# Tuning an antibody Fv against a Sphingomonas flavodoxin family protein

The starting design was an antibody Fv modelled against helices and adjoining loops of a flavodoxin family protein from an unclassified Sphingomonas. All structures and outcomes here are model-based predictions, untested by experiment.

Target: MAAGDERTRRITLISGSARTDGHTGALVAYLSGKLGARAQHVDLSTLTVAPFDYARHDDRDDFRSVVTMMLESQDIVFATPVYWYAMSAPLKAFFDRLTDLLLDPVDRTSGRALAGRSVWLLATGADRSMPPGFEVPFKRTARYFRMVWRQSFYVEWINGAPLPPAGRAEMDKLANLIIAQ

Starting design: VH: DVQLQESGPSLVKPSQTLSLTCSVTGDEVELDYWSWIRKFPGNRLEYMGYVIFEGITGYNPSLKSRISITRDTSKNQYYLDLNSVTTEDTATYYCANDPFYYWGQGTLVTVSA VL: DIVLTQSPATLSVTPGNSVSLSCRASQSIDKYLHWYQQKSHESPRLLIKYASELHSGIPSRFRGRGRGTRFRLSINSVETEDFGMYFCQQIRSNNYTFGGGTKLEIK

A model of the two together, with the target as the first chain:
Amino acid sequence: MAAGDERTRRITLISGSARTDGHTGALVAYLSGKLGARAQHVDLSTLTVAPFDYARHDDRDDFRSVVTMMLESQDIVFATPVYWYAMSAPLKAFFDRLTDLLLDPVDRTSGRALAGRSVWLLATGADRSMPPGFEVPFKRTARYFRMVWRQSFYVEWINGAPLPPAGRAEMDKLANLIIAQ
Amino acid sequence: DVQLQESGPSLVKPSQTLSLTCSVTGDEVELDYWSWIRKFPGNRLEYMGYVIFEGITGYNPSLKSRISITRDTSKNQYYLDLNSVTTEDTATYYCANDPFYYWGQGTLVTVSA
Amino acid sequence: DIVLTQSPATLSVTPGNSVSLSCRASQSIDKYLHWYQQKSHESPRLLIKYASELHSGIPSRFRGRGRGTRFRLSINSVETEDFGMYFCQQIRSNNYTFGGGTKLEIK
Repeated sequence: MAAGDERTRRITLISGSARTDGHTGALVAYLSGKLGARAQHVDLSTLTVAPFDYARHDDRDDFRSVVTMMLESQDIVFATPVYWYAMSAPLKAFFDRLTDLLLDPVDRTSGRALAGRSVWLLATGADRSMPPGFEVPFKRTARYFRMVWRQSFYVEWINGAPLPPAGRAEMDKLANLIIAQ
Repeated sequence: DVQLQESGPSLVKPSQTLSLTCSVTGDEVELDYWSWIRKFPGNRLEYMGYVIFEGITGYNPSLKSRISITRDTSKNQYYLDLNSVTTEDTATYYCANDPFYYWGQGTLVTVSA
Repeated sequence: DIVLTQSPATLSVTPGNSVSLSCRASQSIDKYLHWYQQKSHESPRLLIKYASELHSGIPSRFRGRGRGTRFRLSINSVETEDFGMYFCQQIRSNNYTFGGGTKLEIK
């Protein structure tokens, strides 16, 4: 964090899951604690981000405020459970809405301003490993906006269990990599 | 270094289709906005349209029924087709990215019998 | 459609003097205006983006200002290499329109 400016957030954690108190939320809360004042958290499940629509959206929903938070940060972490081999529906709705940054010339300036920011992925599921190809949509979307894809992290976490020590270790590693930049 | 280069015929007959190619080096056609602009005799510039992600296009309304902008990401090229040309389509045609940081050198296309 | 009107159509200047070129939009385009230079037999060259931002590699003698409907391009101490056509372009709406141009010529 820049010295003396606590209002400037350097890292935005964007999570989407079926509920706020699930495994994804717990991992993001742990990671946010490690990152401290550097981090701000966006939980898409608590926001209104309408599905993408080619008809003009004049809605004052939360999409633009999330983009604004991303633009305030050097690092973006997307956090999602694995649902049917893919990102969660809330996160997918947000990703679809990124199309808005391509269509209106004013919004294009926001989309272009994402360039150079780092992108990280955190996924969790009950299987031992992340599904093959799970990260491809994140990597390709990051590349489209000329952001810097860093890497993905996966935490095996069986429903009903406490946060596994391996999960904390992965979040410690992720936090350290972000800070070391 | 991003470079754009127009290629195609310098002479086209009225009622035919004008077809131009823009070859891009130093960037990927898949990842950006790619536009065509033309300059008429008398120094009037006209934005013609663009192609972007997934082949989405936007066209100048005055050209909408005659214009097609397409791309081939495997060749790192994008294309202009302008149908049913008349002598009023005589112009220097440029390819450019959006927001217009890089332009091709331009190619003069004359439409005459 | 957003119409851009540039004035004057021609501006004659002795090198070393300063000039100002005008561009007016038919409706507000906020800061969404670019300025270009085009010399004979060359492609347009972006000078100023978003009304006032100097594009990379452009000499600091070029300066843009304005917002809304009235915009100006200033050139301090015109050099011989500056002669040519100057165009403004609105990028507020997807049917990007250009002004008719100002010819800067040696007096």

Binder residues are marked HC (heavy chain) or LC (light chain), and unmarked residues are the target's. Numbering is sequential along each chain.

Acidic binder residues met a group of target arginines. HC D27 paired with R146, HC E30 with R140, HC D32 with R112 and R146, and HC D98 with R108 and R112. Nearby, HC Y33, HC I52 and HC F53 gathered around the hydrophobic L102, while the light chain lay along L103 to R108. Each trial mutated the best design so far, called the template.

## Trial 1: HC Y33H and HC E54L

HC Y33 lay against L102, R108 and R112, hydrogen bonding to R108 and the L102 backbone. HC E54 had no lasting contact. Predicted binding showed a gain over the starting design, and the variant became the template.

HC H33 kept both hydrogen bonds but no longer met R112, and HC L54 stayed uninvolved. The smaller ring may have fitted better, but the contacts did not explain the gain.

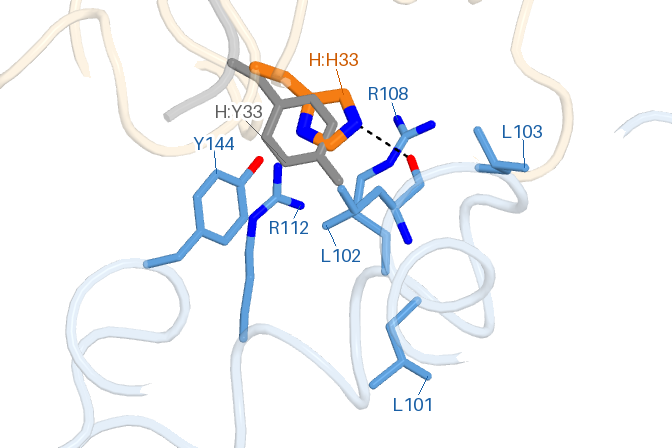
HC Y33H (old side chain gray, new orange) beside target L102, R108 and R112 (blue). Only one of the repeated predictions is pictured each time, with dashes for its possible hydrogen bonds; a bond that most other predictions lack is treated as absent in the text.

## Trial 2: HC E30Q and LC R92K

HC E30 formed a salt bridge with R140, while LC R92 bridged to D104 and rested on V106. Modelled engagement with the target faded, so the template stayed.

HC Q30 only grazed Y144, and LC K92 kept just V106. Losing both bridges probably outweighed one gained between HC D32 and R146. Lysine preserved the charge, but lacks arginine's reach.

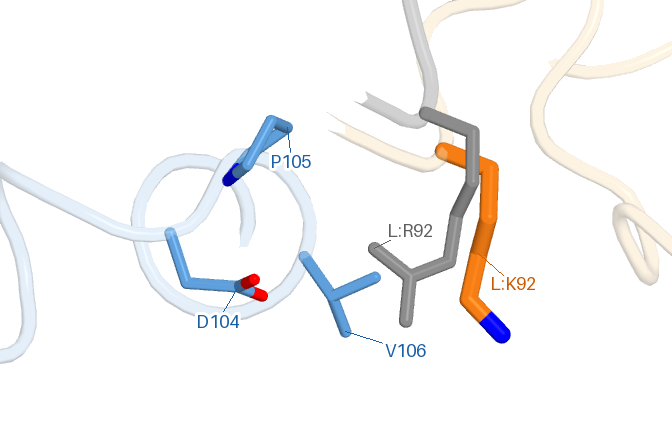
LC R92K with target D104, P105 and V106.

## Trial 3: HC D98T and LC S93T

HC D98 paired with R108 and R112, whereas LC S93 merely brushed P105. When these mutations were modelled, the complex was destabilized, and neither was kept.

HC T98 retained a backbone hydrogen bond to R112 but lost both salt bridges. LC T93 still brushed P105, and HC D32 again picked up R146. The missing negative charge was the likeliest cause.

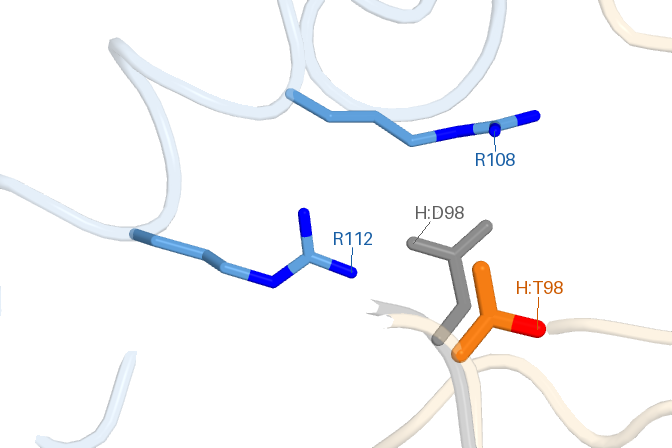
HC D98T with target R108 and R112.

## Trial 4: HC I52F and HC I56R

HC I52 touched L102, and HC I56 lay against Y54 and L103. Predicted binding surpassed that of the template, and both mutations were carried forward.

HC F52 covered L102 and L103, while HC R56 left L103 and added a hydrogen bond to Y54. Broader hydrophobic cover, the new polar bond, or both could have helped.

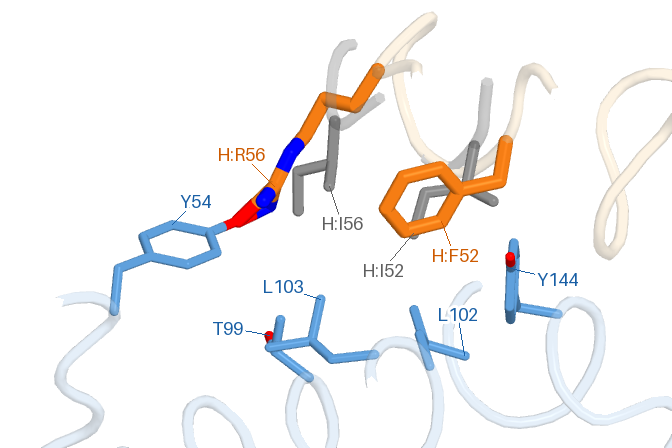
HC I52F and HC I56R with target Y54, L102 and L103.

## Trial 5: HC G58Y, HC D98E and LC S93T

HC G58 made no regular contact, HC D98 held R108 and R112, and LC S93 skimmed P105. Computed binding was on a par with the template, which was retained.

HC E98 kept both bridges without the backbone hydrogen bond, and the other mutations added no contacts of their own. HC Y50 came against R108 as HC L31 left R143. Either acid seemed able to serve this arginine pair.

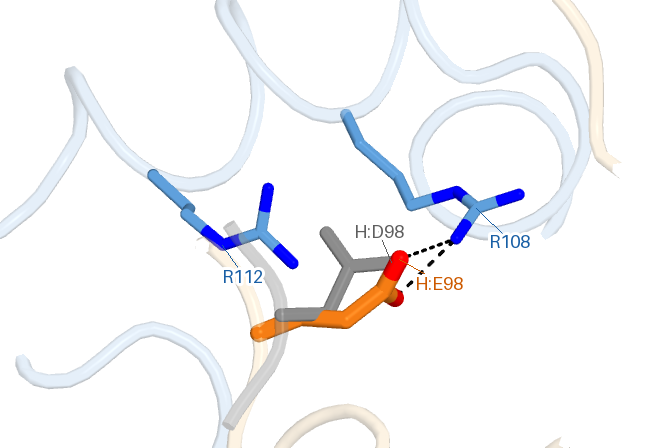
HC D98E with target R108 and R112.

## Trial 6: HC E28D, HC D98E and LC Y96M

HC E28 bridged to R143, and HC D98 to R108 and R112. LC Y96 touched P105 and hydrogen bonded to R108. Engagement was predicted to intensify, making this the new template.

Both acids kept their bridges, and HC E98 also lay against its arginines. LC M96 kept only P105, while LC N94 let go of L103 and P105. Since HC D98E had brought no gain with other partners, the benefit may have come from HC E28D, LC Y96M or the combination.

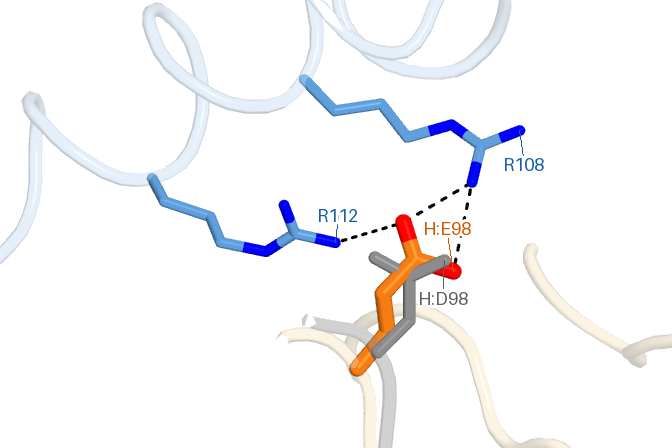
HC D98E beside target R108 and R112.

## Trial 7: HC F52H and LC N94G

HC F52 covered L102 and L103, and LC N94 hydrogen bonded to R108. In the model the complex was greatly destabilized, and the mutations were dropped.

No reliable binding arrangement emerged, so new contacts could not be read. Polar histidine may have suited the leucines poorly, and glycine may have loosened its loop.

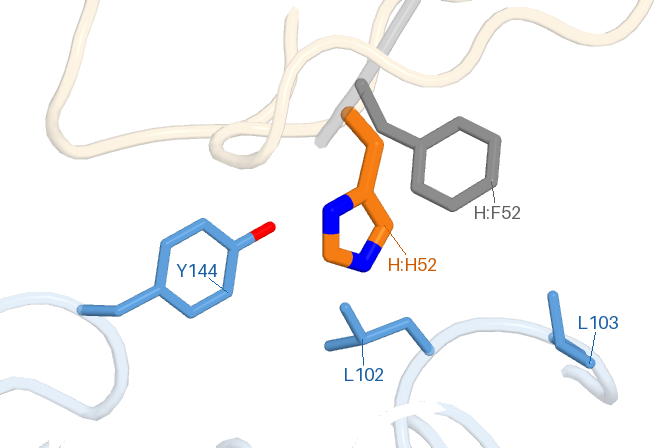
HC F52H, laid onto the template's pose, with target L102, L103 and Y144.

## Trial 8: HC F53G and HC E98K

HC F53 rested on L102 and Y144, and HC E98 paired with R108 and R112. Predicted binding trailed far behind that of the template, which stayed.

The variant could not be placed with confidence. Lysine would bring positive charge to two arginines, and glycine would remove an aromatic contact, so either could have been costly.

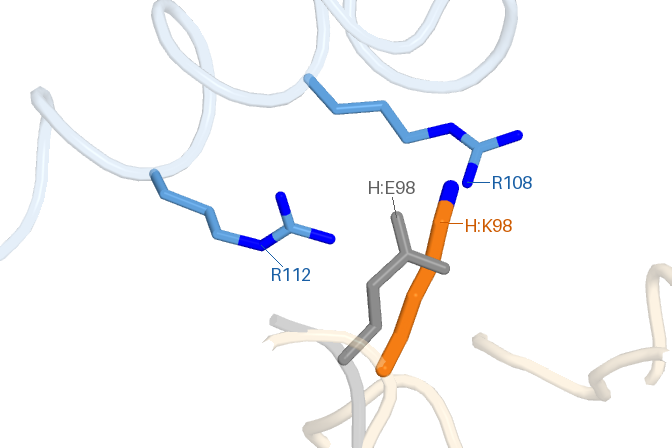
HC E98K, laid onto the template's pose, with target R108 and R112.

## Trial 9: HC D32S and HC R56S

HC D32 bridged to R112 and made a backbone hydrogen bond with Y144, while HC R56 leaned on Y54. The computed result was a large loss of binding, and neither mutation survived.

The binder's position became uncertain. Small, neutral serines presumably replaced neither the charge facing R112 nor the reach to Y54.

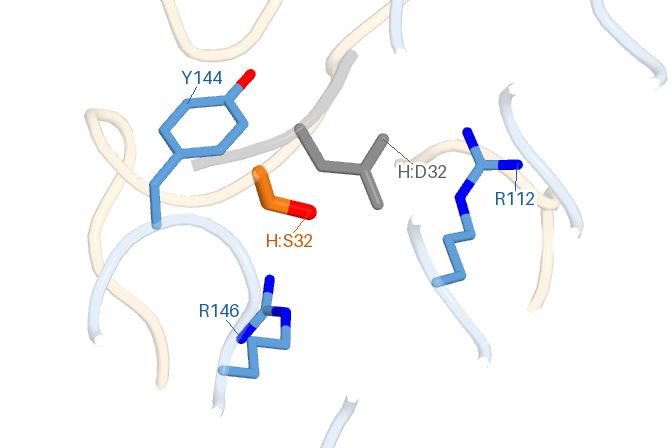
HC D32S, laid onto the template's pose, with target R112, Y144 and R146.

## Trial 10: LC Y32W, LC I91V and LC S93R

LC Y32 sat against V106, while LC I91 and LC S93 hardly reached P105. Expected engagement remained steady, and the template was unchanged.

LC W32 extended to T109, LC N94 regained P105, and LC V91 and LC R93 stayed marginal. This edge appeared to tolerate change without rewarding extra contact.

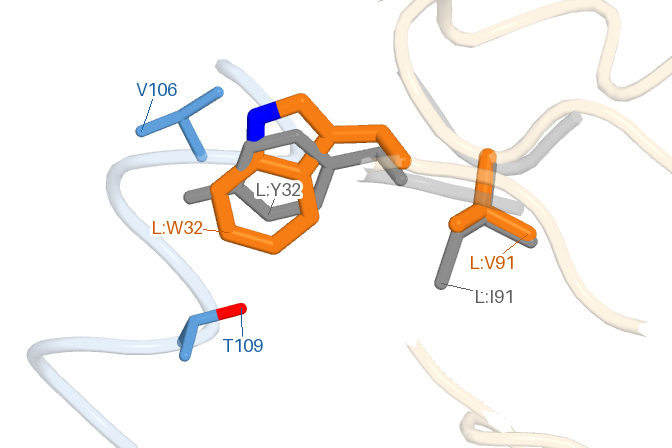
LC Y32W and LC I91V with target V106 and T109.

## Trial 11: HC F53L, HC R56F and HC E98Q

HC F53 contacted L102 and Y144, HC R56 met Y54, and HC E98 bridged to R108 and R112. The modelled complex was destabilized, so the variant was set aside.

HC L53 kept both partners, but HC F56 only grazed Y54, and HC Q98 offered just a hydrogen bond to R108. Glutamine has glutamate's shape without its charge, which again suggested that the acid mattered, although the other mutations may have contributed.

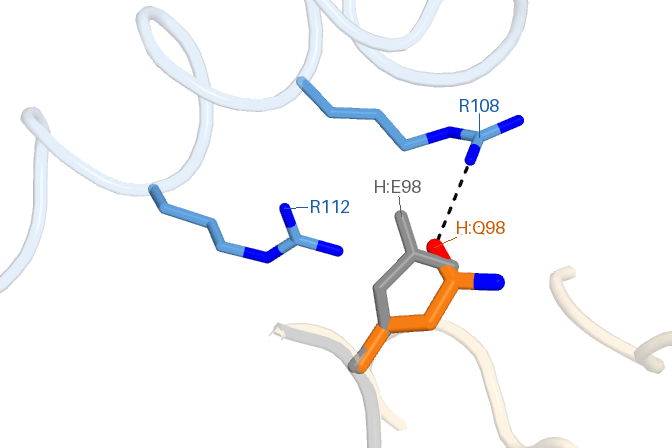
HC E98Q with target R108 and R112.

## Trial 12: HC H33Y and HC E98Y

HC H33 hydrogen bonded to R108 and the L102 backbone, and HC E98 held R108 and R112. Predicted binding fell far short of the template's, and both mutations were discarded.

The model gave no dependable placement. Tyrosine at HC 33 had been accommodated in the starting design, so replacing the acid with a bulky neutral ring was the stronger suspect.

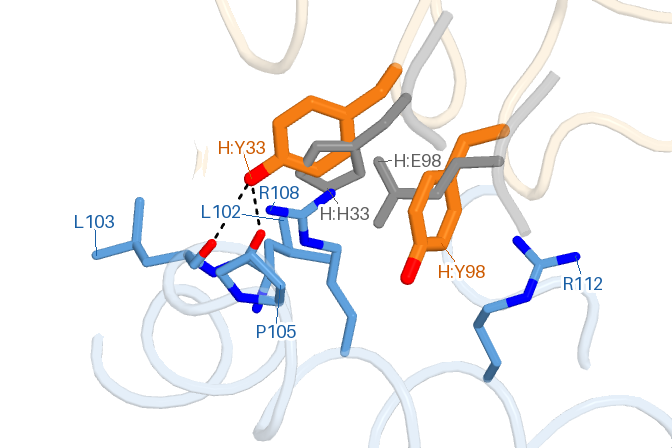
HC H33Y and HC E98Y with target L102, R108 and R112.

## Trial 13: HC H33E and HC F52W

HC H33 nestled against L102 and R108, and HC F52 against L102 and L103. Computed binding showed a large loss, leaving the template in place.

No trustworthy contacts were available. Glutamate may have put charge too close to L102, or tryptophan may have been too large.

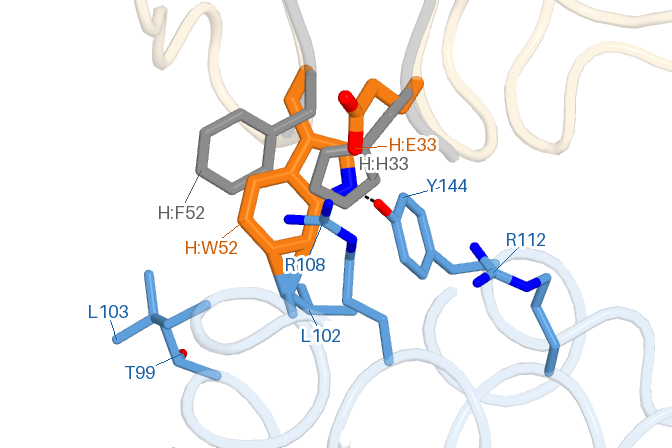
HC H33E and HC F52W with target L102, L103 and R108.

## Trial 14: HC H33D and HC F53L

HC H33 bonded to R108 and the L102 backbone, while HC F53 spanned L102 and Y144. Predicted engagement faded sharply, and the template stood.

The binding geometry was unresolved. HC L53 had kept its contacts in trial 11, which pointed toward the aspartate. Despite nearby R108, an acid probably could not replace histidine's ring and hydrogen bond donor.

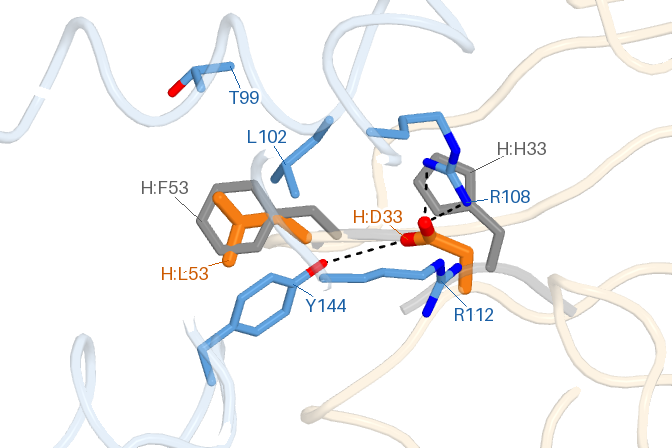
HC H33D and HC F53L with target L102, R108 and Y144.

## Trial 15: HC F52H and LC Y50G

HC F52 lay over L102 and L103, while LC Y50 scarcely met T109. Modelling showed a strongly destabilized complex, and neither mutation was adopted.

Again the binder had no convincing position. A second large loss involving HC F52H suggested that the leucines needed a nonpolar partner, although that mutation was never tried alone.

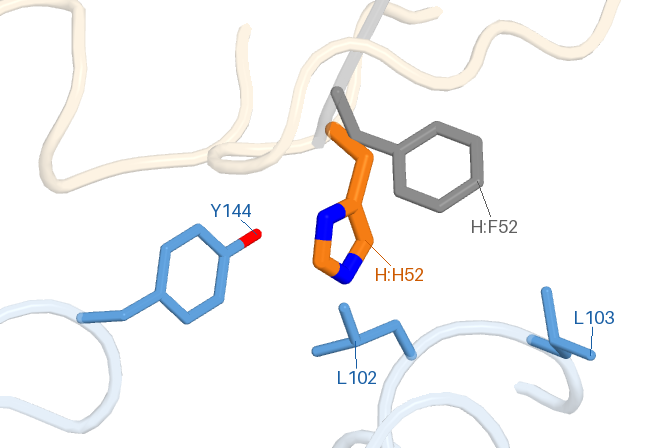
HC F52H, laid onto the template's pose, with target L102, L103 and Y144.

## The final design and what the target wants

The best design came from trial 6, with predicted binding far better than at the start. It carried HC E28D, HC Y33H, HC I52F, HC E54L, HC I56R, HC D98E and LC Y96M.

Final design: VH: DVQLQESGPSLVKPSQTLSLTCSVTGDDVELDHWSWIRKFPGNRLEYMGYVFFLGRTGYNPSLKSRISITRDTSKNQYYLDLNSVTTEDTATYYCANEPFYYWGQGTLVTVSA VL: DIVLTQSPATLSVTPGNSVSLSCRASQSIDKYLHWYQQKSHESPRLLIKYASELHSGIPSRFRGRGRGTRFRLSINSVETEDFGMYFCQQIRSNNMTFGGGTKLEIK

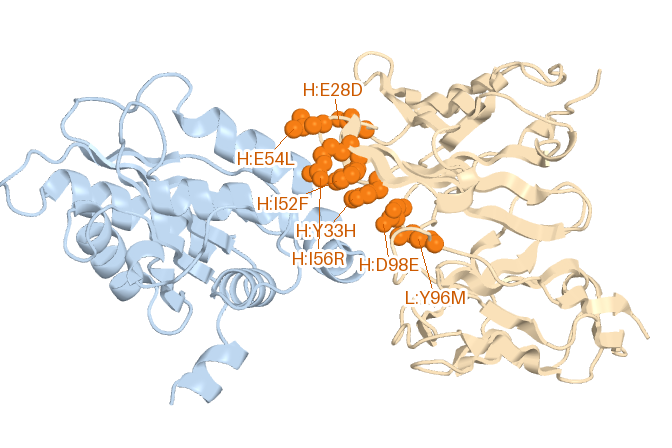
The final complex, with the target pale blue, the binder pale orange and side chains that differ from the start as orange spheres.

The predictions favored acids facing the target's arginines, most clearly aspartate or glutamate at HC 98 for R108 and R112. Acids at HC 27, 28, 30 and 32 met R146, R143, R140 and R112, respectively. Around L102, L103 and Y144, the models favored phenylalanines at HC 52 and HC 53 beside a hydrogen bonding ring, histidine, at HC 33. Arginines at HC 56 and LC 92 served Y54 and D104.

Mutations always came in groups, so individual preferences remain inferences. On that evidence, the predictions argued against a neutral or positive HC 98, removing the acids at HC 30 or HC 32, an acid at HC 33, a polar or oversized ring at HC 52, and a smaller HC 53.